Engineer: The target is the N(2)-fixation sustaining protein CowN from Cyanophyceae: MSQQNINRYISFEGTDCEEKSCRIIDYIKQYIENPPHPSRWSNYFRDKLESSLALGQDELFVVCSQMNNVRSLFREYKNTEALNLLEQVEEDCC

The starting nanobody, numbered sequentially along its chain, is: QVQLVESGGGSVQAGGSLRLSCAASGYIPGISSMAWFRQAPGKGDERVAVIYTFFGVTNYADSVKGRFTISQDNAKNTVYLQMNSLKPEDTALYYCASRQLTPDGKLTYNWGQGTQVTVSS

Predicted starting complex, target first:
């Protein structure tokens, strides 16, 4: 995510795609911390997010490049709200 | 809302070291990253370091790699910037910023007032 040209005397909201992708990542974090049951997808995403962020890739980049894997994680945990949000991101932001 | 207060700035000779602190207070949950920016006279803002608080992953501007280190305390309420091998071109106002996903799903950015660092030759 870029923070260039940010006015440091005011707060501002991120873009719609930034917000939605960060919400997707927040669901993934919750599953990493408190998985309802063991899943190879949650272990996969801990490693993937760590490496991607270390390379400077932002949340939107990761979500778009990992769309099918994120969908599989959300389907495994039957999170309909996260699945609906993911489809919005795929359609509007990727 | 998150409030950020920087400290640790000052004057130092080239080759010296300083350690900056950024203390976060107020509503802390949902902070996804914290960063240090600097603004040198007559120049735009540069993000010098970022830490992603959940993952502990860091990233640095090329201009400071190997000399600066960002870190966070165990409670994740304070981040530090250890600045070694300081050069006159590091002279700037240093400020921290946080990125937060609030409970209502909004992504917001907050900024501190900054702390001055002056490096003399």
């Amino acid at each position: 995510m870029s923070q260039q040209n940010i006015n440091r005397y005011i707060s501002f909201e991120g873009t719609d795609c930034e917000e939605k992708s960060c919400r997707i990542i927040d669901y993934i974090k919750q599953y990493i911390e408190n998985p309802p049951h063991p899943s190879r997808w949650s272990n996969y995403f801990r490693d993937k997010l760590e490496s991607s962020l270390a390379l400077g890739q932002d949340e939107l980049f990761v979500v778009c490049s990992q769309m099918n894997n994120v969908r599989s994680l959300f389907r495994e945990y039957k999170n309909t709200e996260a699945l609906n949000l993911l489809e919005q991101v795929e359609e509007d932001c990727c | 809302q998150v409030q950020l207060v920087e400290s640790g700035g000052g004057s130092v000779q080239a080759g010296g070291s300083l350690r900056l602190s950024c203390a976060a207070s107020g509503y802390i949950p949902g902070i996804s990253s914290m960063a240090w920016f600097r603004q040198a006279p007559g120049k735009g803002d540069e993000r010098v370091a970022v830490i992603y608080t959940f993952f502990g992953v860091t990233n640095y501007a090329d201009s400071v790699k190997g000399r600066f280190t960002i870190s966070q305390d165990n409670a994740k309420n304070t981040v530090y910037l250890q600045m070694n091998s300081l050069k006159p071109e590091d002279t700037a106002l240093y400020y921290c910023a946080s990125r937060q996903l609030t409970p209502d799903g909004k992504l917001t950015y907050n900024w501190g007032q900054g702390t001055q660092v002056t490096v003399s030759s």

Analyst: All structures and binding effects here are computed predictions, not measurements.

Engineer: Does the binder mutation F54→N favour or disfavour binding?

Analyst: It is predicted to disfavour it strongly. In CDR2, F54 lies against target K29 and E33, and with asparagine no reliable pose emerges. A small amide probably cannot cover those side chains' carbon stems as a ring does.

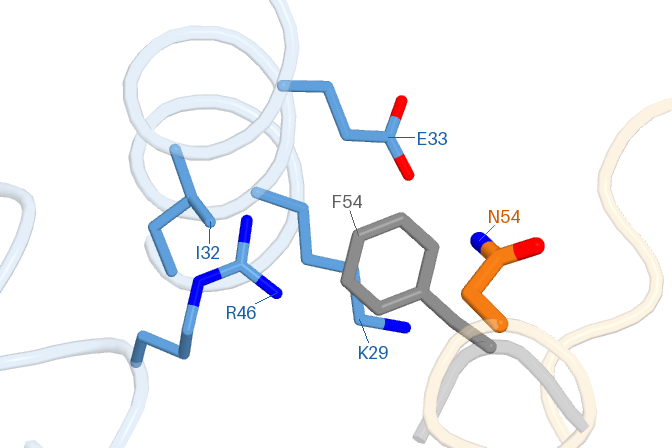
F54→N, with the old side chain gray, the new one orange, and target K29, I32, E33 and R46 blue. These views use one predicted model apiece and draw its polar contacts as dashes; some don't hold up in repeat predictions, and the text doesn't count them.

Engineer: What would you anticipate from T58→I?

Analyst: Essentially no predicted change, so the baseline stays. This CDR2 threonine grazes target A54, while isoleucine has no lasting contact. The pose shifts, bringing binder F54 and F55 against target I25 and binder V57 against target C22, without net benefit.

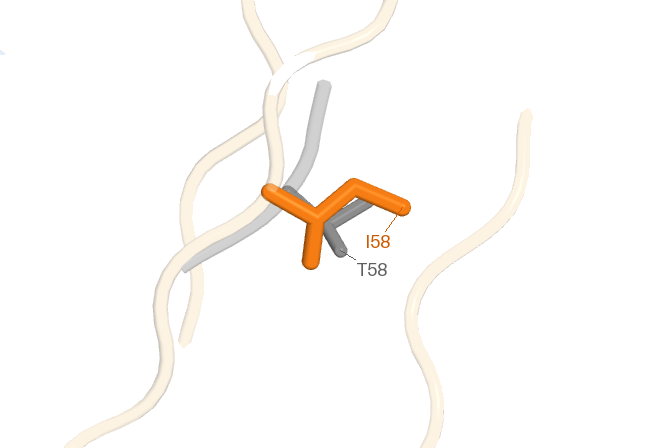
T58→I, with the old binder overlaid on the new pose and no target residue near enough to draw.

Engineer: Following S32→N, how does the binder compare with the baseline?

Analyst: It is predicted to bind better and becomes the baseline. In CDR1, serine skims target K29, and asparagine also skims C22 and E59. The pose shifts, and binder Y109 loses its packing against target F12. Such faint new contacts don't clearly explain the gain.

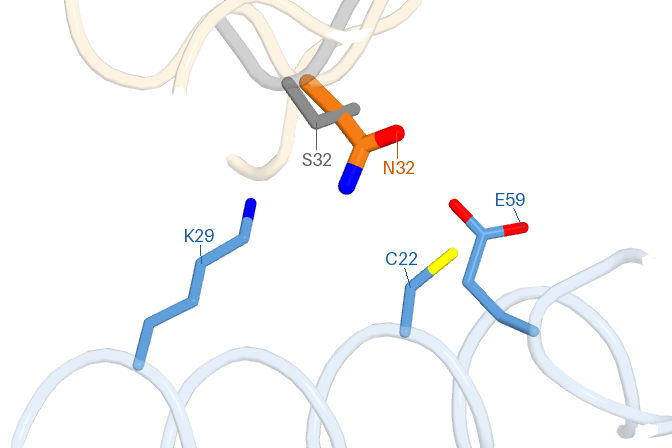
S32→N beside target C22, K29 and E59.

Engineer: What happens if we go with F54→T?

Analyst: Predicted binding gets weaker. Threonine touches and hydrogen-bonds to target K29 but gives up the ring's contacts with I32 and E33. Binder F55 also loses target L53, though binder Y109 regains target F12. A hydrogen bond seems a poor substitute for broad packing here.

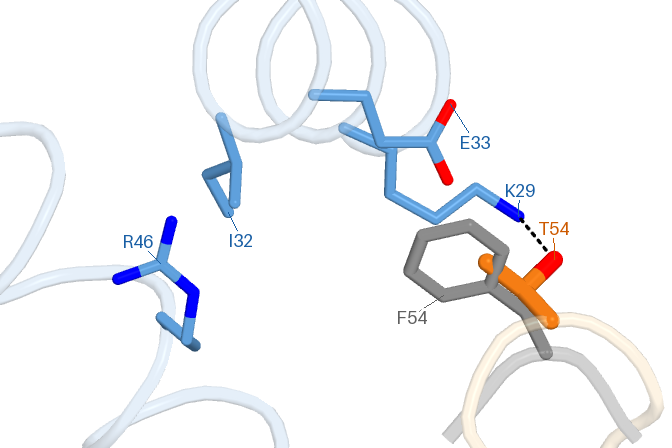
F54→T beside target K29, I32, E33 and R46.

Engineer: Does L107→Y favour or disfavour binding?

Analyst: Neither, as modelled, so leucine stays. In CDR3, L107 rests against target E18, E19 and C22, with a backbone hydrogen bond to E19. Tyrosine only brushes target E13, R23, D26 and Y27 in a different pose, so the tie doesn't show that it fits leucine's site.

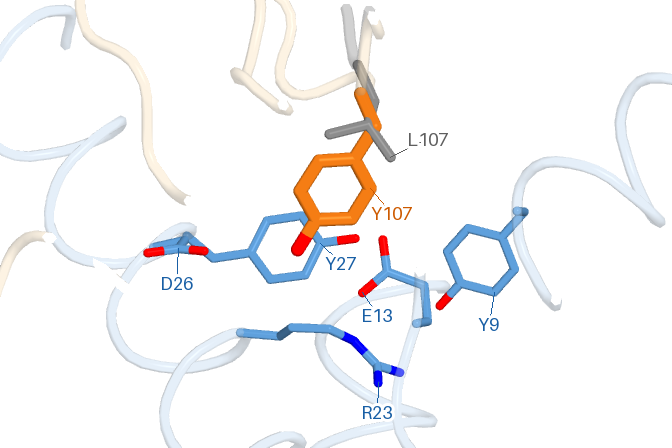
L107→Y with target Y9, E13, R23, D26 and Y27, the old binder overlaid on the new pose.

Engineer: What would you expect from R99→H?

Analyst: A steep predicted decline. R99 in CDR3 forms a salt bridge with target E59, and the histidine variant cannot be placed with confidence. Shorter and mostly uncharged, histidine probably cannot sustain that pairing.

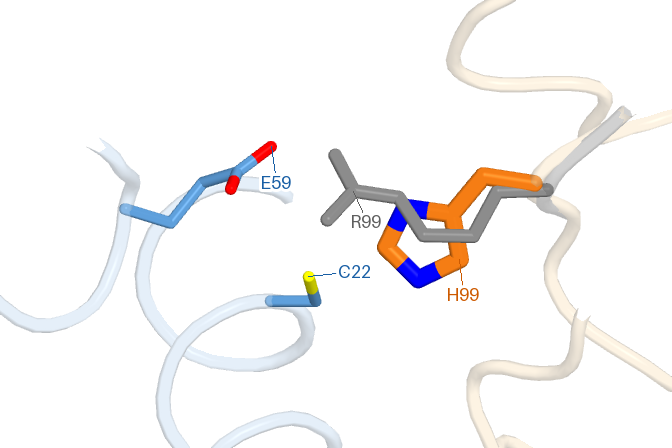
R99→H overlaid on the earlier pose, with target C22 and E59.

Engineer: How does F54→W + V57→A compare with the baseline?

Analyst: It is predicted to bind better, and both CDR2 mutations carry forward. Tryptophan keeps the packing against target K29, I32 and E33 and adds a hydrogen bond to E33. Alanine retains valine's contacts with target E50, L53 and A54, while binder F55 trades target E50 for I25. A large ring that also donates a hydrogen bond plausibly helps, but neither mutation can be credited alone.

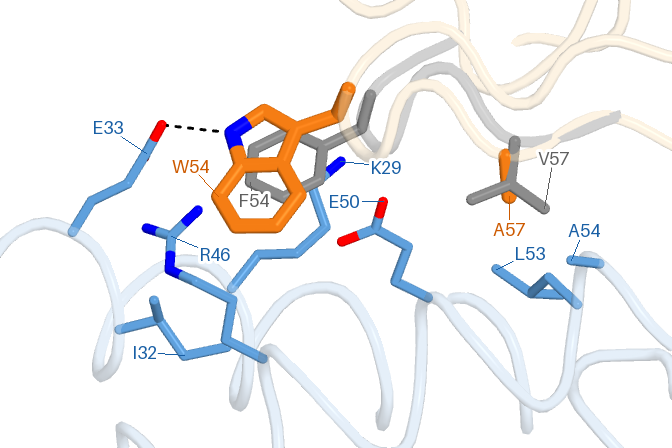
F54→W + V57→A beside target K29, I32, E33, R46, E50, L53 and A54.

Engineer: What happens to binding with T58→L?

Analyst: It weakens in the prediction. Either side chain only grazes target A54, and binder L101 gains contact with target C22. The contacts leave this decline unexplained.

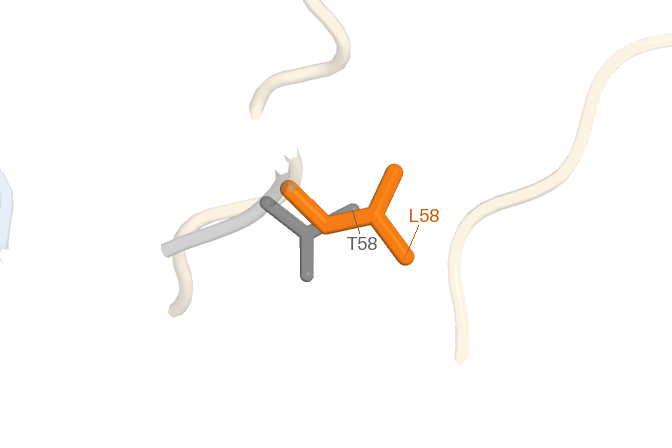
T58→L, with no target residue near enough to draw.

Engineer: Is R99→L favourable or unfavourable for binding?

Analyst: It is predicted to be very unfavourable. The baseline's arginine now bridges to both target E18 and E59, whereas leucine yields no dependable pose. A hydrocarbon offers those carboxylates no countercharge, which likely explains the loss.

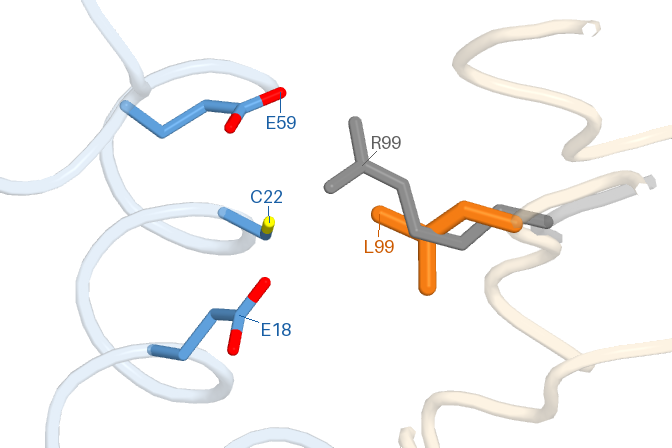
R99→L beside target E18, C22 and E59.

Engineer: If you tried N59→D, what would you anticipate?

Analyst: A large predicted decline. In CDR2, N59 hydrogen-bonds to the backbone of target A54 and lies against G56. Aspartate loses that bond and scarcely reaches G56. The pose shifts, and binder A57 loses target A54. The amide probably matters because it can donate to a backbone carbonyl, which a carboxylate cannot.

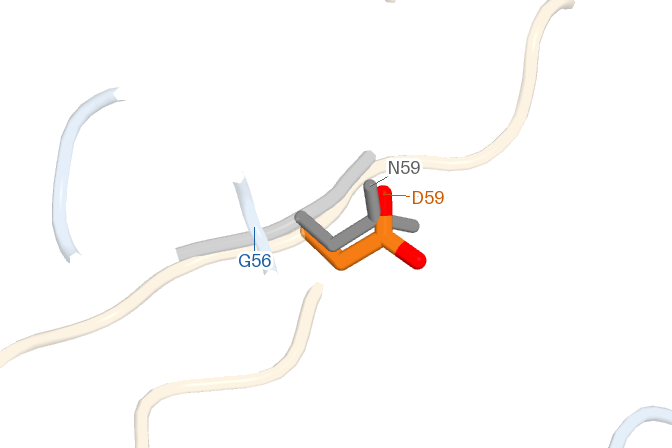
N59→D with target G56, the old binder overlaid on the new pose.

Engineer: Where does N32→E + F55→W stand against the baseline?

Analyst: It is predicted to bind far worse, with no trustworthy pose. Binder N32 has no stable contact in the baseline, while F55 in CDR2 nestles among target I25, K29, L49 and L53. Tryptophan might crowd that patch, or glutamate might be repelled by target E59; this variant cannot separate the effects.

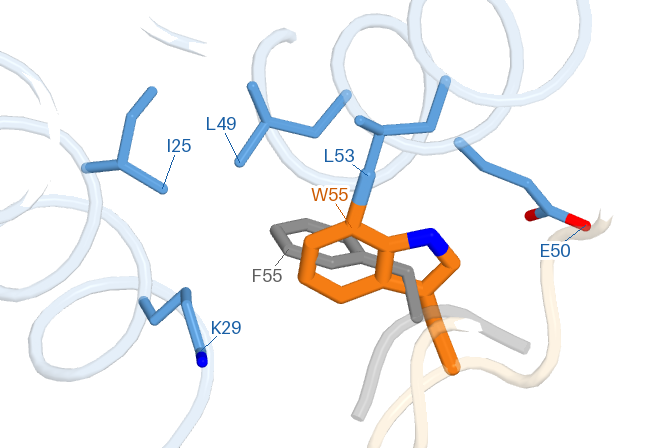
F55→W beside target I25, K29, L49, E50 and L53.

Engineer: What if we go with F55→E?

Analyst: Modelled binding gets much weaker, and the pose becomes uncertain. Replacing the ring with a charge probably sacrifices hydrophobic packing against target I25, L49 and L53, even with K29 nearby.

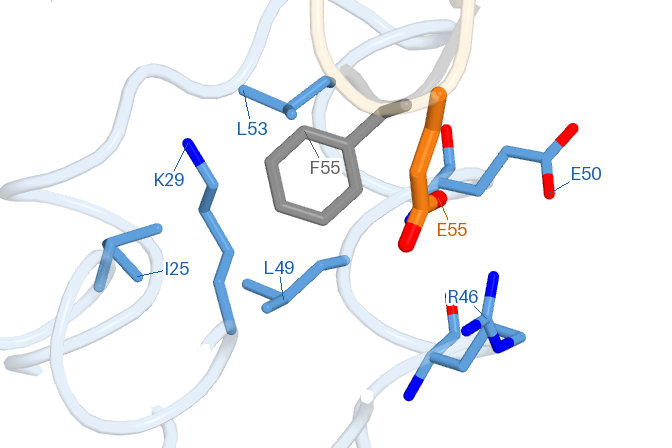
F55→E overlaid on the earlier pose, with target I25, K29, R46, L49, E50 and L53.

Engineer: Does L101→M + G105→S favour or disfavour binding?

Analyst: This CDR3 pair is predicted to disfavour it. Leucine lies against target R23 and D26, while methionine exchanges D26 for C22. Glycine skims target E19 and R23, while serine settles against R23. Losing the D26 contact or glycine's flexibility could be responsible.

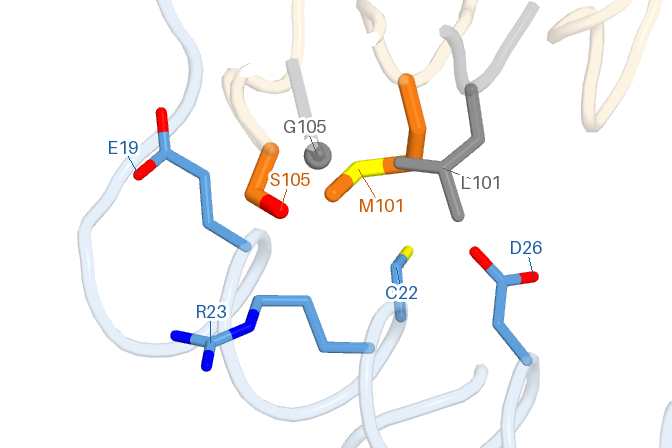
L101→M + G105→S beside target E19, C22, R23 and D26.

Engineer: What outcome would you expect from Y52→I + G105→Y?

Analyst: A sharp predicted decline, without a reliable pose. In the baseline, Y52 of CDR2 leans on target L53, and binder G105 sits near target E19 and R23. Removing one ring may cost packing, and adding the other may crowd the loop, but their shares are unknown.

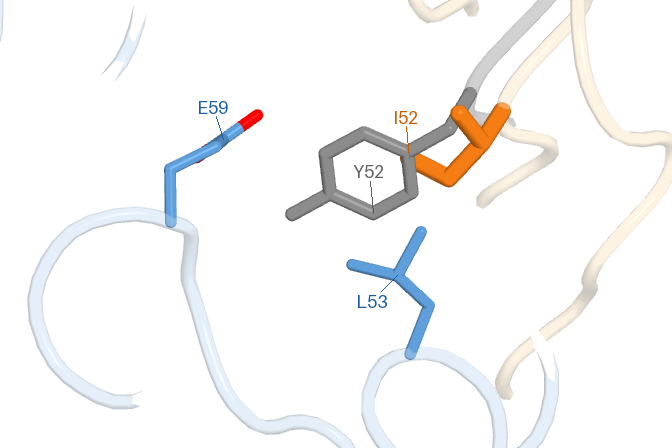
Y52→I beside target L53 and E59.

Engineer: Following N32→Y + Y109→N, how does the binder compare?

Analyst: It is expected to bind far worse than the baseline, and its placement is unresolved. Binder N32 has no lasting contact to lose, but Y109 in CDR3 meets target I10 and hydrogen-bonds to E18. Asparagine may be too short for that, though bulk at binder position 32 could also hurt.

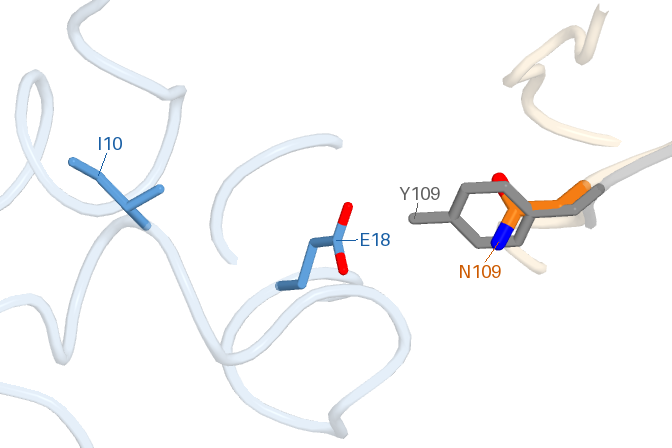
Y109→N beside target I10 and E18.

Engineer: What does R99→V do to binding?

Analyst: Predicted binding gets far weaker, with no convincing pose. Short, neutral valine cannot reproduce the salt bridges to target E18 and E59, the likely cause.

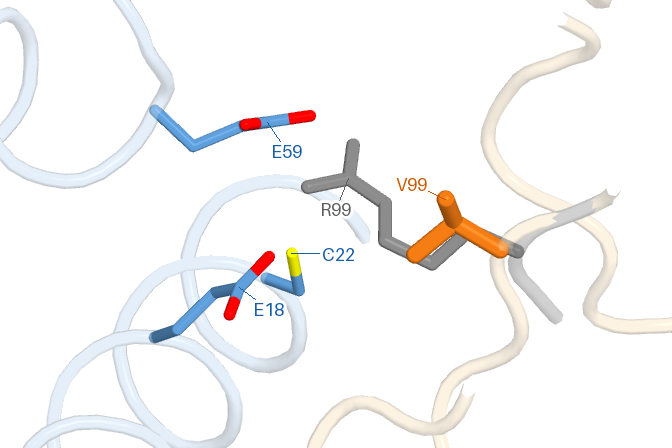
R99→V overlaid on the earlier pose, with target E18, C22 and E59.

Engineer: Does I28→T help or hinder binding?

Analyst: It is predicted to help, and joins the baseline. Neither residue at this CDR1 position makes sustained contact with the target, so the contacts offer no explanation. An indirect effect on the loop is possible.

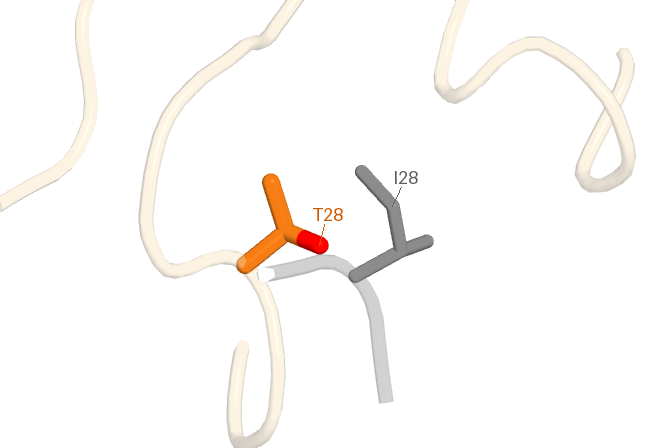
I28→T, with no target residue near enough to draw.

Engineer: What would you anticipate from Y52→D + A57→V?

Analyst: A large predicted decline. Aspartate keeps contact with target L53 and gains a salt bridge to K29, while valine keeps target L53 and A54 but loses E50. Binder N59 gains a hydrogen bond to target L53's backbone, and binder F55 loses target I25. The new polar contacts may not repay the lost packing, though neither mutation is isolated.

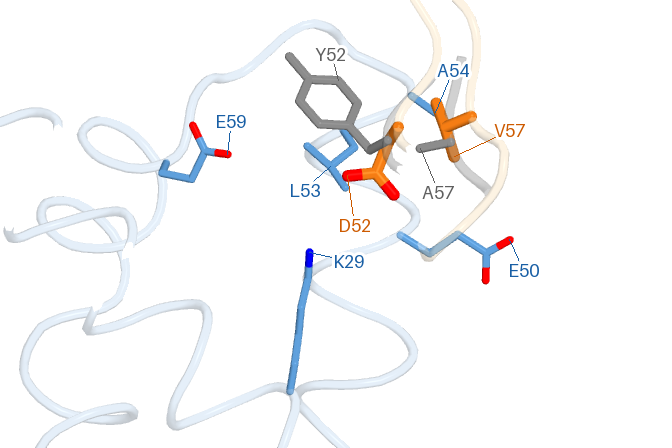
Y52→D + A57→V beside target K29, E50, L53, A54 and E59.

Engineer: How does R99→Y compare with the baseline?

Analyst: It is predicted to bind far worse, with no settled pose replacing the one that bridges target E18 and E59. Tyrosine is long and can hydrogen-bond, which suggests that arginine's positive charge is the missing ingredient.

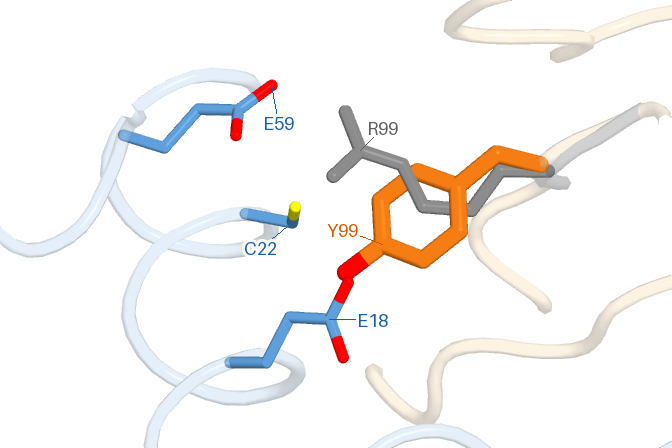
R99→Y overlaid on the earlier pose, with target E18, C22 and E59.

Engineer: Which design is best overall?

Analyst: The one carrying I28→T + S32→N + F54→W + V57→A, which has a confidently modelled interface and is predicted to bind far better than the start: QVQLVESGGGSVQAGGSLRLSCAASGYTPGINSMAWFRQAPGKGDERVAVIYTWFGATNYADSVKGRFTISQDNAKNTVYLQMNSLKPEDTALYYCASRQLTPDGKLTYNWGQGTQVTVSS

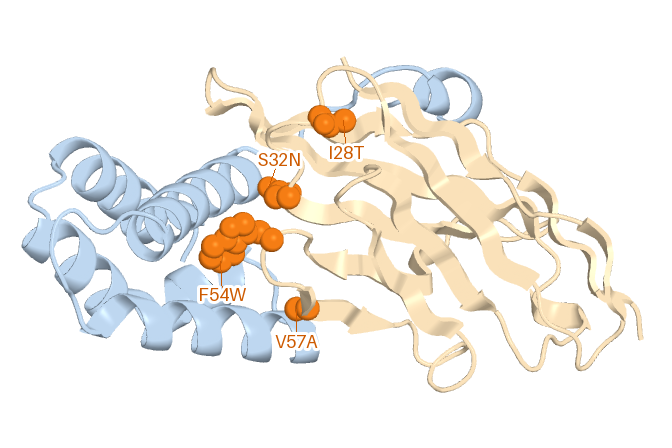
The final complex, with the target pale blue, the binder pale orange and the side chains changed from the start as orange spheres.

Engineer: What does this target want from a binder?

Analyst: The predictions favour arginine at binder position 99, facing target E18 and E59. In CDR2, they favour a large aromatic at 54 over target K29, I32 and E33, phenylalanine at 55 against target I25, L49 and L53, and asparagine at 59 bonding to target A54's backbone. Binder Y52 and A57 complete the packing around target L53, though their changes appear only in pairs.

In CDR3, the favoured design rests L101 against target R23 and D26, while binder L107 and Y109 pair backbone to backbone with target G14 and F12. Binder T28 and N32 are preferred without a clear contact explanation.

The predictions argue against removing the binder's charge at 99, putting small polar residues at 54, or putting acids at 55 or 59. Trading aromatic packing for a new polar contact also appears to fare poorly here.